Editing a nanobody against a Desulfosarcina STAS/SEC14 domain protein

The target is a STAS/SEC14 domain-containing protein from Desulfosarcina, possibly just one domain of it. The site is mostly helical, with hydrophobic side chains set among charged ones. Every structure and binding effect described here is computed rather than measured.

Target sequence: MQLSEFKAAGNVLTLEVREEIRKARFKAICEDMDRATAALGTVRLVLVMRHYPSFNSAEDFYDDLRFLRLYDHAIDRVAVVCDRFWKDSWVGIFSLFSGIRMQFFEMTQVRAVTRWIQGN

Starting nanobody: QVQLVESGGGLVQAGGSLRLSCAASGSISEFSVSGWYRQAPGKQRELVATIGISGIPNYADSVKGRFTISRDNAKNTVYLQMNSLKPEDTAVYYCRHVSLEGFLAPDYWGQGTQVTVSS

Predicted starting complex, target first:
């Protein structure tokens, strides 16, 4: 299956966010999700969120995650992998995505991400 | 504020057809996912069908080949064509729109429409 924004490995889809997700990319992300969930059913996501200058608040963190709400019927797990600028208080935003198992990781925790996203 | 109004439910004999409609009374974001859910007496609400932003449908296994979801964006309306109905399809059917307008925009749910399939 060909995806424009995600890299797929089985039912695990990886997205890298390096800048604010603007309308055109948001549409492309959703088109990829439509194709992947139709083909695979339930998917698991790895969201690699790198710092960018306009990323300063919990609202910015939510804005990068909000597409998940559209696909809560088909997402099993999400590993959110952030570099050194995340804050513990932002993890509370995960409660807004009920029905999805979400786990926060730092960029250095590659093996832990792999175990989490492939485990039960 | 968006309100969803379902219509088209009713009583039908097994093997028959019904078409459900869900009309939205307000502006729906172009980035929304629409779906139908159902709840039979004594059971948990379950997904029936969704239609994604690109128009790609997804169906529960129990309805594949019998039900068809579609969307008319110009009319802000989502349809569920239900063919070859079985008594097991008896339930209250709910329309759902997931909209991302605003920071904490809620999901929108209709009040439900009863579908009863007699043997």

Numbering runs sequentially along each chain, not by an antibody scheme. At the start, the binder's CDR1 lies against target Lys23, Phe26 and Lys27, its CDR2 against Cys30 and Asp34, and its CDR3 along the stretch from Glu59 to Asp72. Each candidate is built on the current lead, initially this nanobody, and compared with it.

The first candidate is P57F, and the prediction is a large setback. Binder Pro57, in CDR2, only grazes target Ala38, and with phenylalanine there no reliable bound pose emerges. The bulky ring may disturb the loop, but there are no contacts to confirm that. The edit is dropped.

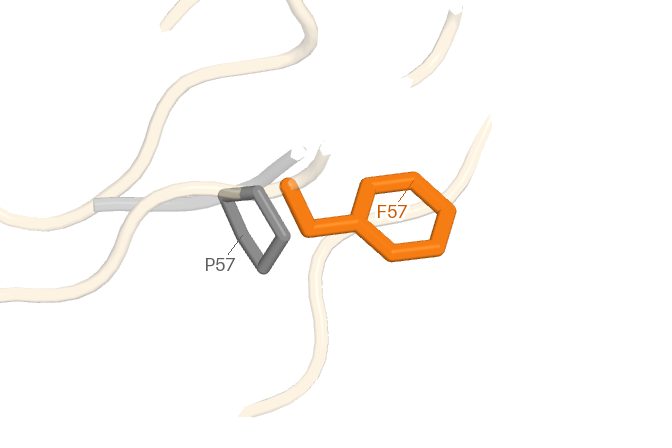
Close-up of P57F, with old side chains gray, new ones orange and target residues blue throughout, though here no target residue is near enough to draw. These views use one predicted model apiece and draw its polar contacts as dashes; a bond that most other predictions lack is treated as absent in the text.

With S54Y, P57G, F103Y and L104I, the binder is predicted to associate about as readily as the current lead. In CDR2, Tyr54 gives up serine's side-chain hydrogen bond to target Asp34 but gains one to the Lys27 backbone and more packing along that helix. In CDR3, Tyr103 keeps phenylalanine's contacts, while Ile104 trades target Leu96 for a backbone bond to Tyr62. Gly57 still skims Ala38, so proline seems dispensable there. None of these is kept.

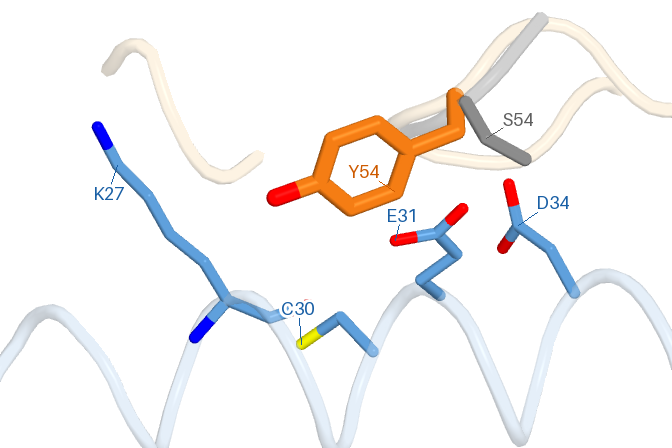
S54Y with target Lys27, Cys30, Glu31 and Asp34.

Under D107T, interaction with the target is expected to be favoured. Asp107 in CDR3 forms a salt bridge with target Arg69, whereas threonine only brushes it, and the backbone of binder Leu104 picks up a hydrogen bond to that arginine. An exposed salt bridge can be worth little once the cost of shedding water is paid, though the contacts don't fully explain the gain. This becomes the current lead.

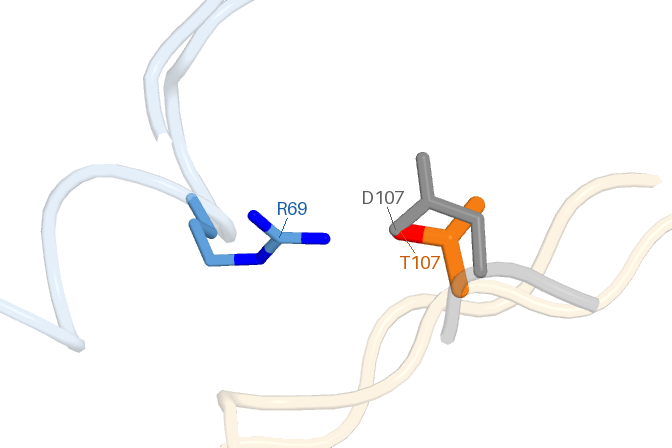
D107T with target Arg69.

Next the binder is changed by A105R, and the modelled result is impaired binding. Ala105 in CDR3 rests against target Arg69 and hydrogen bonds to it through the backbone. Arginine makes no lasting contact, and binder Leu100 loses its backbone bond to Arg66. A long positive side chain is probably unwelcome near two target arginines, and alanine stays.

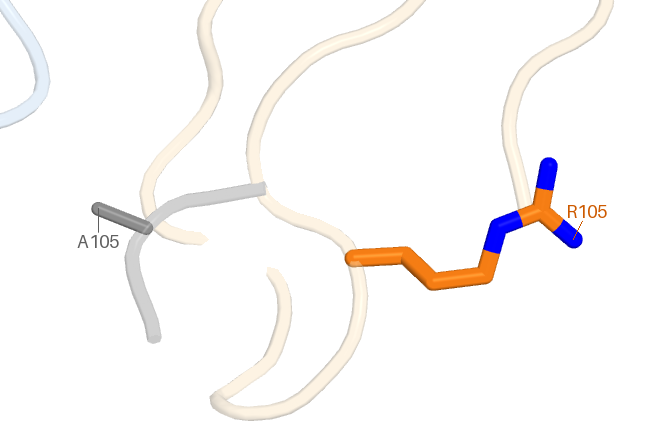
A105R, with the old binder laid onto the new pose and no target residue near enough to draw.

For V98Y, the computed verdict is a major setback. Val98 in CDR3 sits against target Arg69 and Leu70. Tyrosine keeps both and adds a hydrogen bond to Asp72, but binder Val33 comes off Tyr71 and Ala105 off Arg69. My reading is that the ring is too big and displaces its neighbours. Valine is retained.

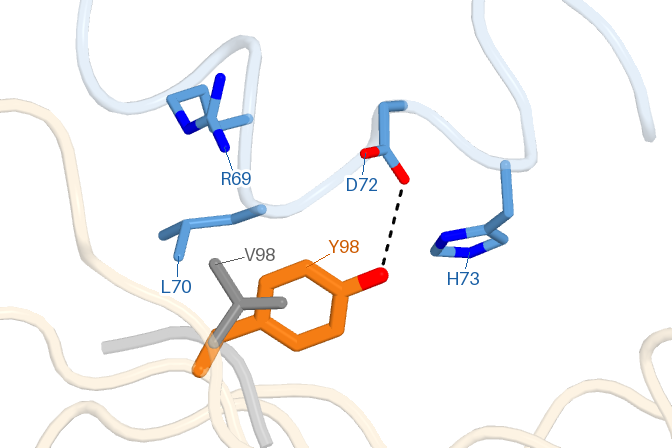
V98Y with target Arg69, Leu70, Asp72 and His73.

The T50N candidate is predicted to associate less readily than the current lead. Thr50 in CDR2 leans on target His73, and asparagine keeps that contact while adding a hydrogen bond, so the contacts don't account for the loss. Threonine's branched shape may suit the underlying strand better. The edit is discarded.

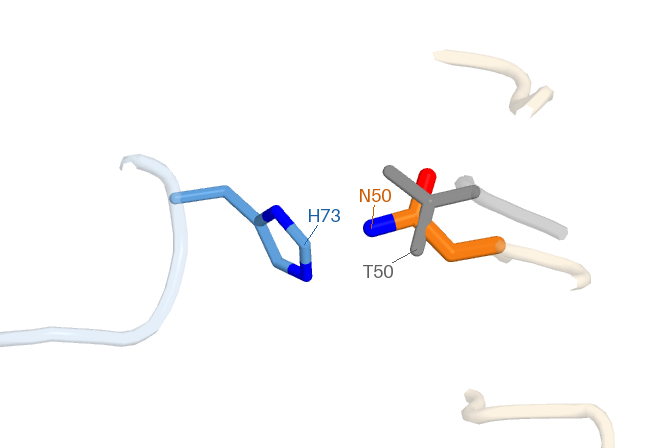
T50N with target His73.

With I53V, the modelled interaction is strongly favoured. Ile53 in CDR2 packs against target Cys30 and makes a backbone hydrogen bond to Asp34. Valine keeps both and adds packing and a backbone bond with Tyr71, while binder Gly55 gains its own backbone bond to Asp34. Removing one carbon seems to let the loop seat more closely, outweighing a few lost CDR3 contacts. This is the new current lead.

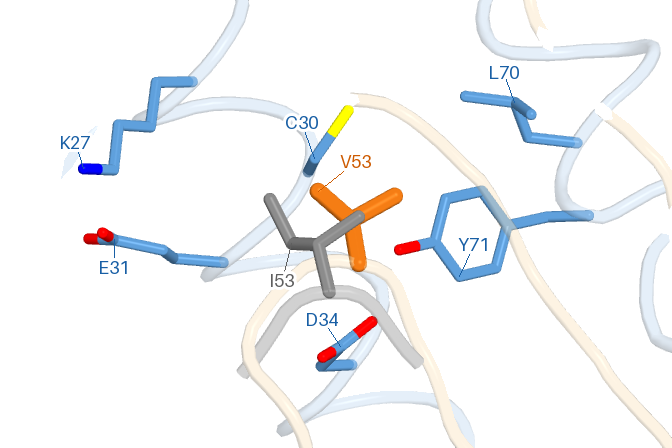
I53V with target Lys27, Cys30, Glu31, Asp34, Leu70 and Tyr71.

The next edit is G52N, and what follows is severe predicted impairment. Gly52 in CDR2 makes only glancing contact with target Asp34 and Tyr71, yet asparagine leaves the complex without a dependable pose. There may be no room for a side chain, or the loop may need a backbone shape that glycine adopts easily. Glycine stays.

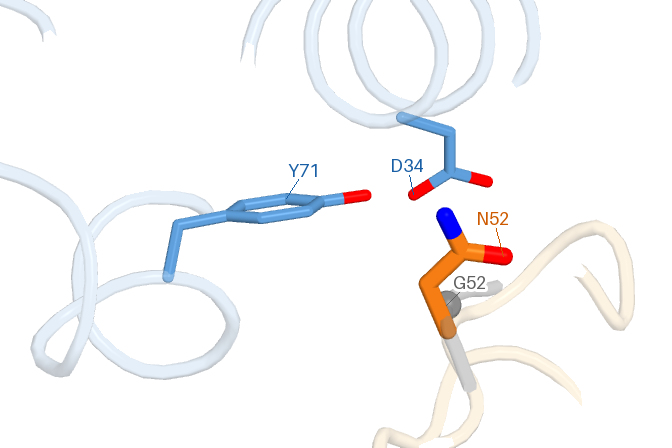
G52N with target Asp34 and Tyr71.

Taken together, G55N, N58V, R96I and F103T are a predicted setback. In CDR2, Asn55 loses glycine's backbone bond to target Asp34, and Val58 cannot make asparagine's bond to the Thr37 backbone. In CDR3, Ile96 forfeits the salt bridge to target Asp72, and Thr103 holds Tyr62 but releases Glu59 and Leu96. Binder Ser54 also loses its side-chain bond to Asp34. The polar losses are plausible causes, but no one edit can be blamed, and all are dropped.

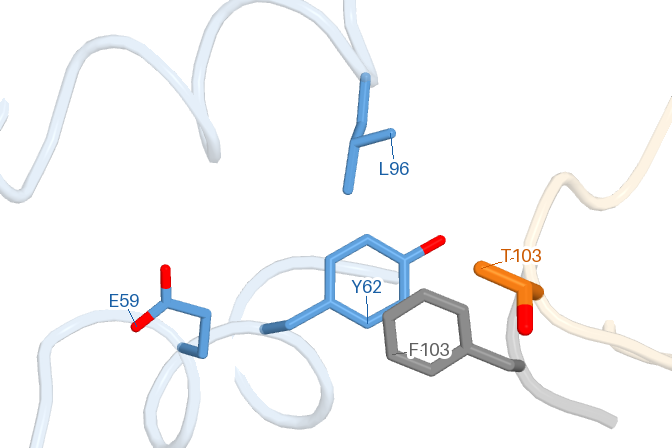
F103T with target Glu59, Tyr62 and Leu96.

Carrying F31G, G55S, N58F and F103N, the binder is expected to associate far less readily. In CDR1, Gly31 removes the ring that covers target Lys23, Phe26 and Lys27, and binder Glu30 loses its salt bridge to Lys23. Ser55 gives up the Asp34 bond, and Asn103 retains only faint contact with Tyr62 and Arg66. Phe58 swaps a hydrogen bond for packing on target Thr37, Gly41 and His73, apparently too little to compensate. The current lead stands.

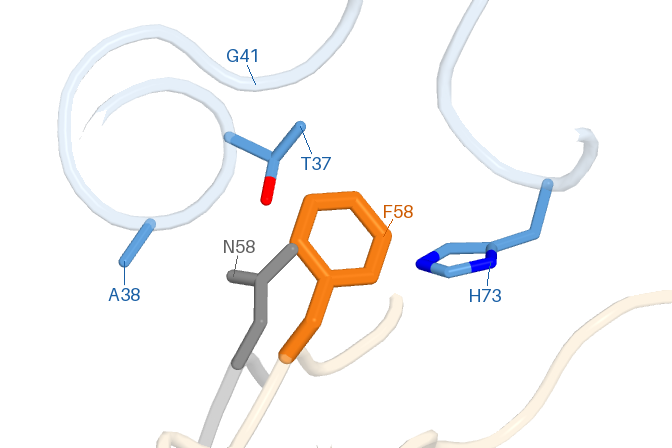
N58F with target Thr37, Ala38, Gly41 and His73.

Under F31L, V53I, G55H and G102D, the computed interaction is disfavoured. Binder Leu31 still reaches target Lys23 and Lys27 but misses Phe26. Ile53 loses Tyr71, consistent with the earlier preference for valine, and His55 loses the Asp34 bond. Asp102, replacing a CDR3 glycine that skims target Arg66, finds no stable partner. The set is dropped, with the individual effects unresolved.

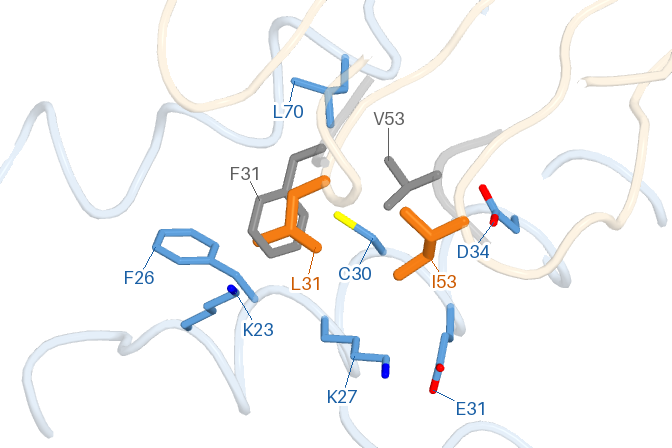
V53I and F31L with target Lys23, Phe26, Lys27, Cys30, Glu31, Asp34 and Leu70.

The binder next takes G52S, P57L, F103Y and L104I, and predicted binding is heavily impaired. No trustworthy pose remains, so the old CDR3 contacts with target Tyr62 and Leu96 have nothing to be compared with. F103Y and L104I appeared earlier in a neutral candidate, which points suspicion at the CDR2 edits, both at positions where a larger residue has already cost the pose. Nothing carries forward.

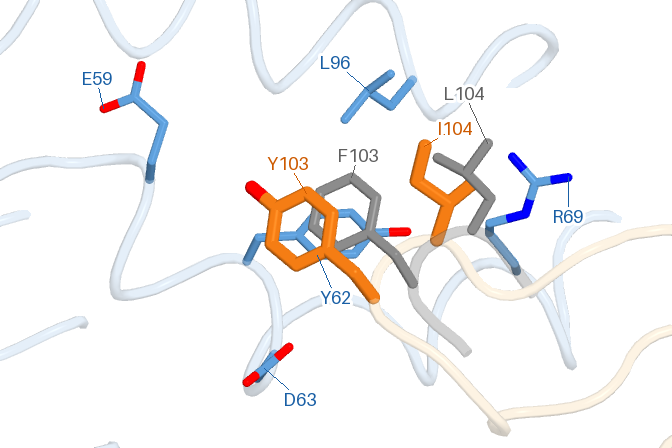
F103Y and L104I with target Glu59, Tyr62, Asp63, Arg69 and Leu96.

The combination F31R, V53P, S54A and L100M comes out as a large modelled setback. Binder Arg31 keeps target Phe26 but brings positive charge close to Arg66. Pro53 has no backbone NH and Ala54 no hydroxyl, and the hydrogen bonds from binder positions 53 to 55 to Asp34 all vanish. In CDR3, Met100 extends leucine's packing to target Phe67 and Leu70, which seemingly cannot offset this. These edits are set aside.

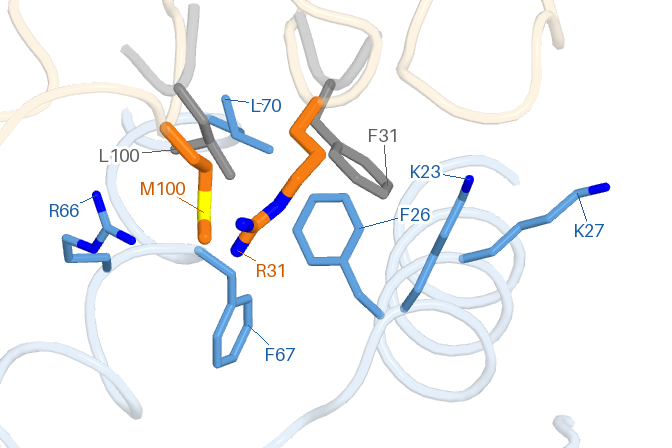
L100M and F31R with target Lys23, Phe26, Lys27, Arg66, Phe67 and Leu70.

With G52F, L100D, L104M and P106K, the binder is predicted to associate much less readily, and no credible pose is found. Binder position 52 again acquires a side chain. Asp100 puts charge where leucine meets target Phe26, Met104 replaces the leucine against Leu96, and Lys106 adds positive charge where proline brushes Arg69. Several of these could be responsible, and none is kept.

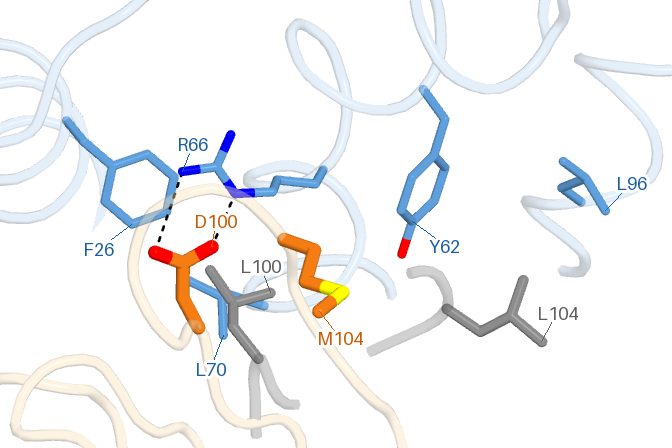
L100D and L104M with target Phe26, Tyr62, Arg66, Leu70 and Leu96.

Under L100A, G102D, F103S and L104G, interaction is expected to be favoured. CDR3 sheds three large hydrophobic side chains and its packing on target Tyr62 and Leu96. Ala100 still meets Phe26 and now Leu70, Ser103 hydrogen bonds to Asp63, and Asp102 and Gly104 touch the target only lightly. Binder Val98 regains Arg69, and the Glu101 backbone bonds to Arg66. A slimmer, more polar loop may fit this charged helix better, but the credit belongs to the group, which becomes the current lead.

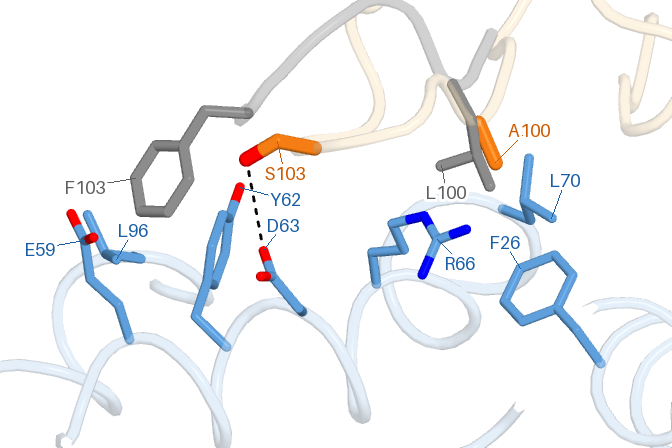
F103S and L100A with target Phe26, Glu59, Tyr62, Asp63, Arg66, Leu70 and Leu96.

The binder is then changed by N58L, with essentially no net effect on predicted binding. Leucine gives up asparagine's hydrogen bond to the target's Thr37 backbone and only skims Thr37, Ala38 and His73. New bonds from binder Thr50 to His73 and from the Ile56 backbone to Asp34 may make up the difference. Asparagine stays.

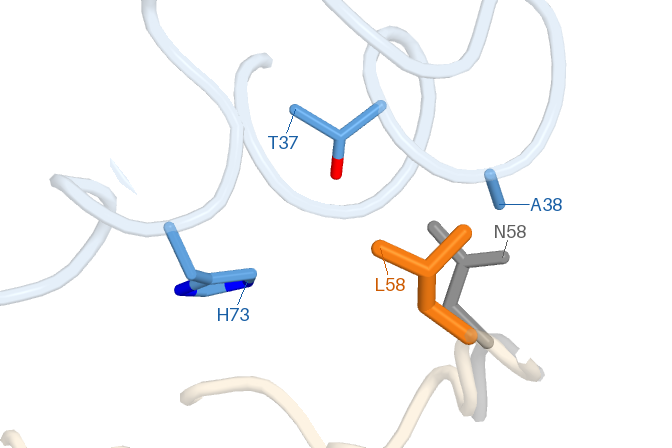
N58L with target Thr37, Ala38 and His73.

For S99T, the prediction is a neutral change. Ser99 in CDR3 just grazes target Leu70, and so does threonine, so the extra methyl seems to find nothing useful to do. The edit is not adopted.

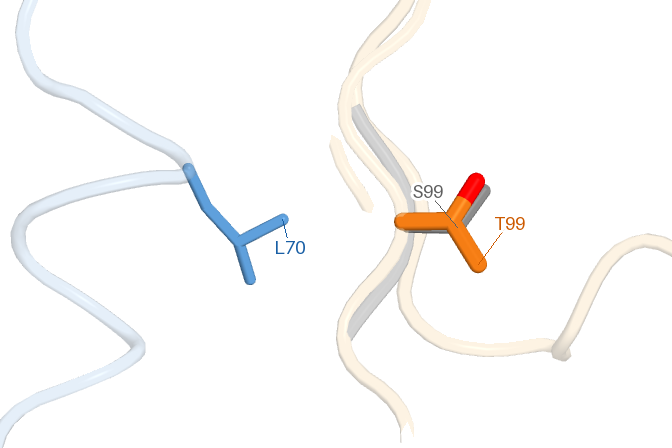
S99T with target Leu70.

The best design therefore carries I53V, L100A, G102D, F103S, L104G and D107T. It has a confidently modelled interface, in which Thr107 now hydrogen bonds to target Arg69, and is predicted to bind far better than the starting nanobody.

Final sequence: QVQLVESGGGLVQAGGSLRLSCAASGSISEFSVSGWYRQAPGKQRELVATIGVSGIPNYADSVKGRFTISRDNAKNTVYLQMNSLKPEDTAVYYCRHVSAEDSGAPTYWGQGTQVTVSS

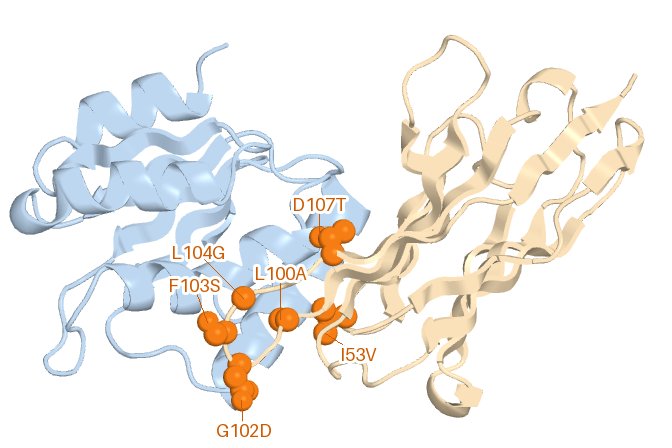
The whole final complex, with the target pale blue, the binder pale orange and side chains that differ from the start as orange spheres.

For this target, the predictions favour a compact CDR2, with glycine at binder position 52, valine at 53 against target Cys30 and Tyr71, and Ser54 and Gly55 bonding to Asp34. Threonine is preferred to asparagine at 50. Binder Phe31 over target Phe26 and its neighbouring lysines looks worth keeping, as do the salt bridges from binder Glu30 to Lys23 and Arg96 to Asp72, though none of these is tested alone.

In CDR3, the predictions favour modest side chains: valine at 98, alanine at 105 and threonine at 107 around target Arg69, and, as a set, Ala100, Asp102, Ser103 and Gly104. Binder positions 58 and 99 allow some latitude. They argue against a side chain at 52, a large ring at 57 or 98, and added positive charge near target Arg66 and Arg69, and they suggest that an extra hydrogen bond is worth little if it comes at the expense of fit.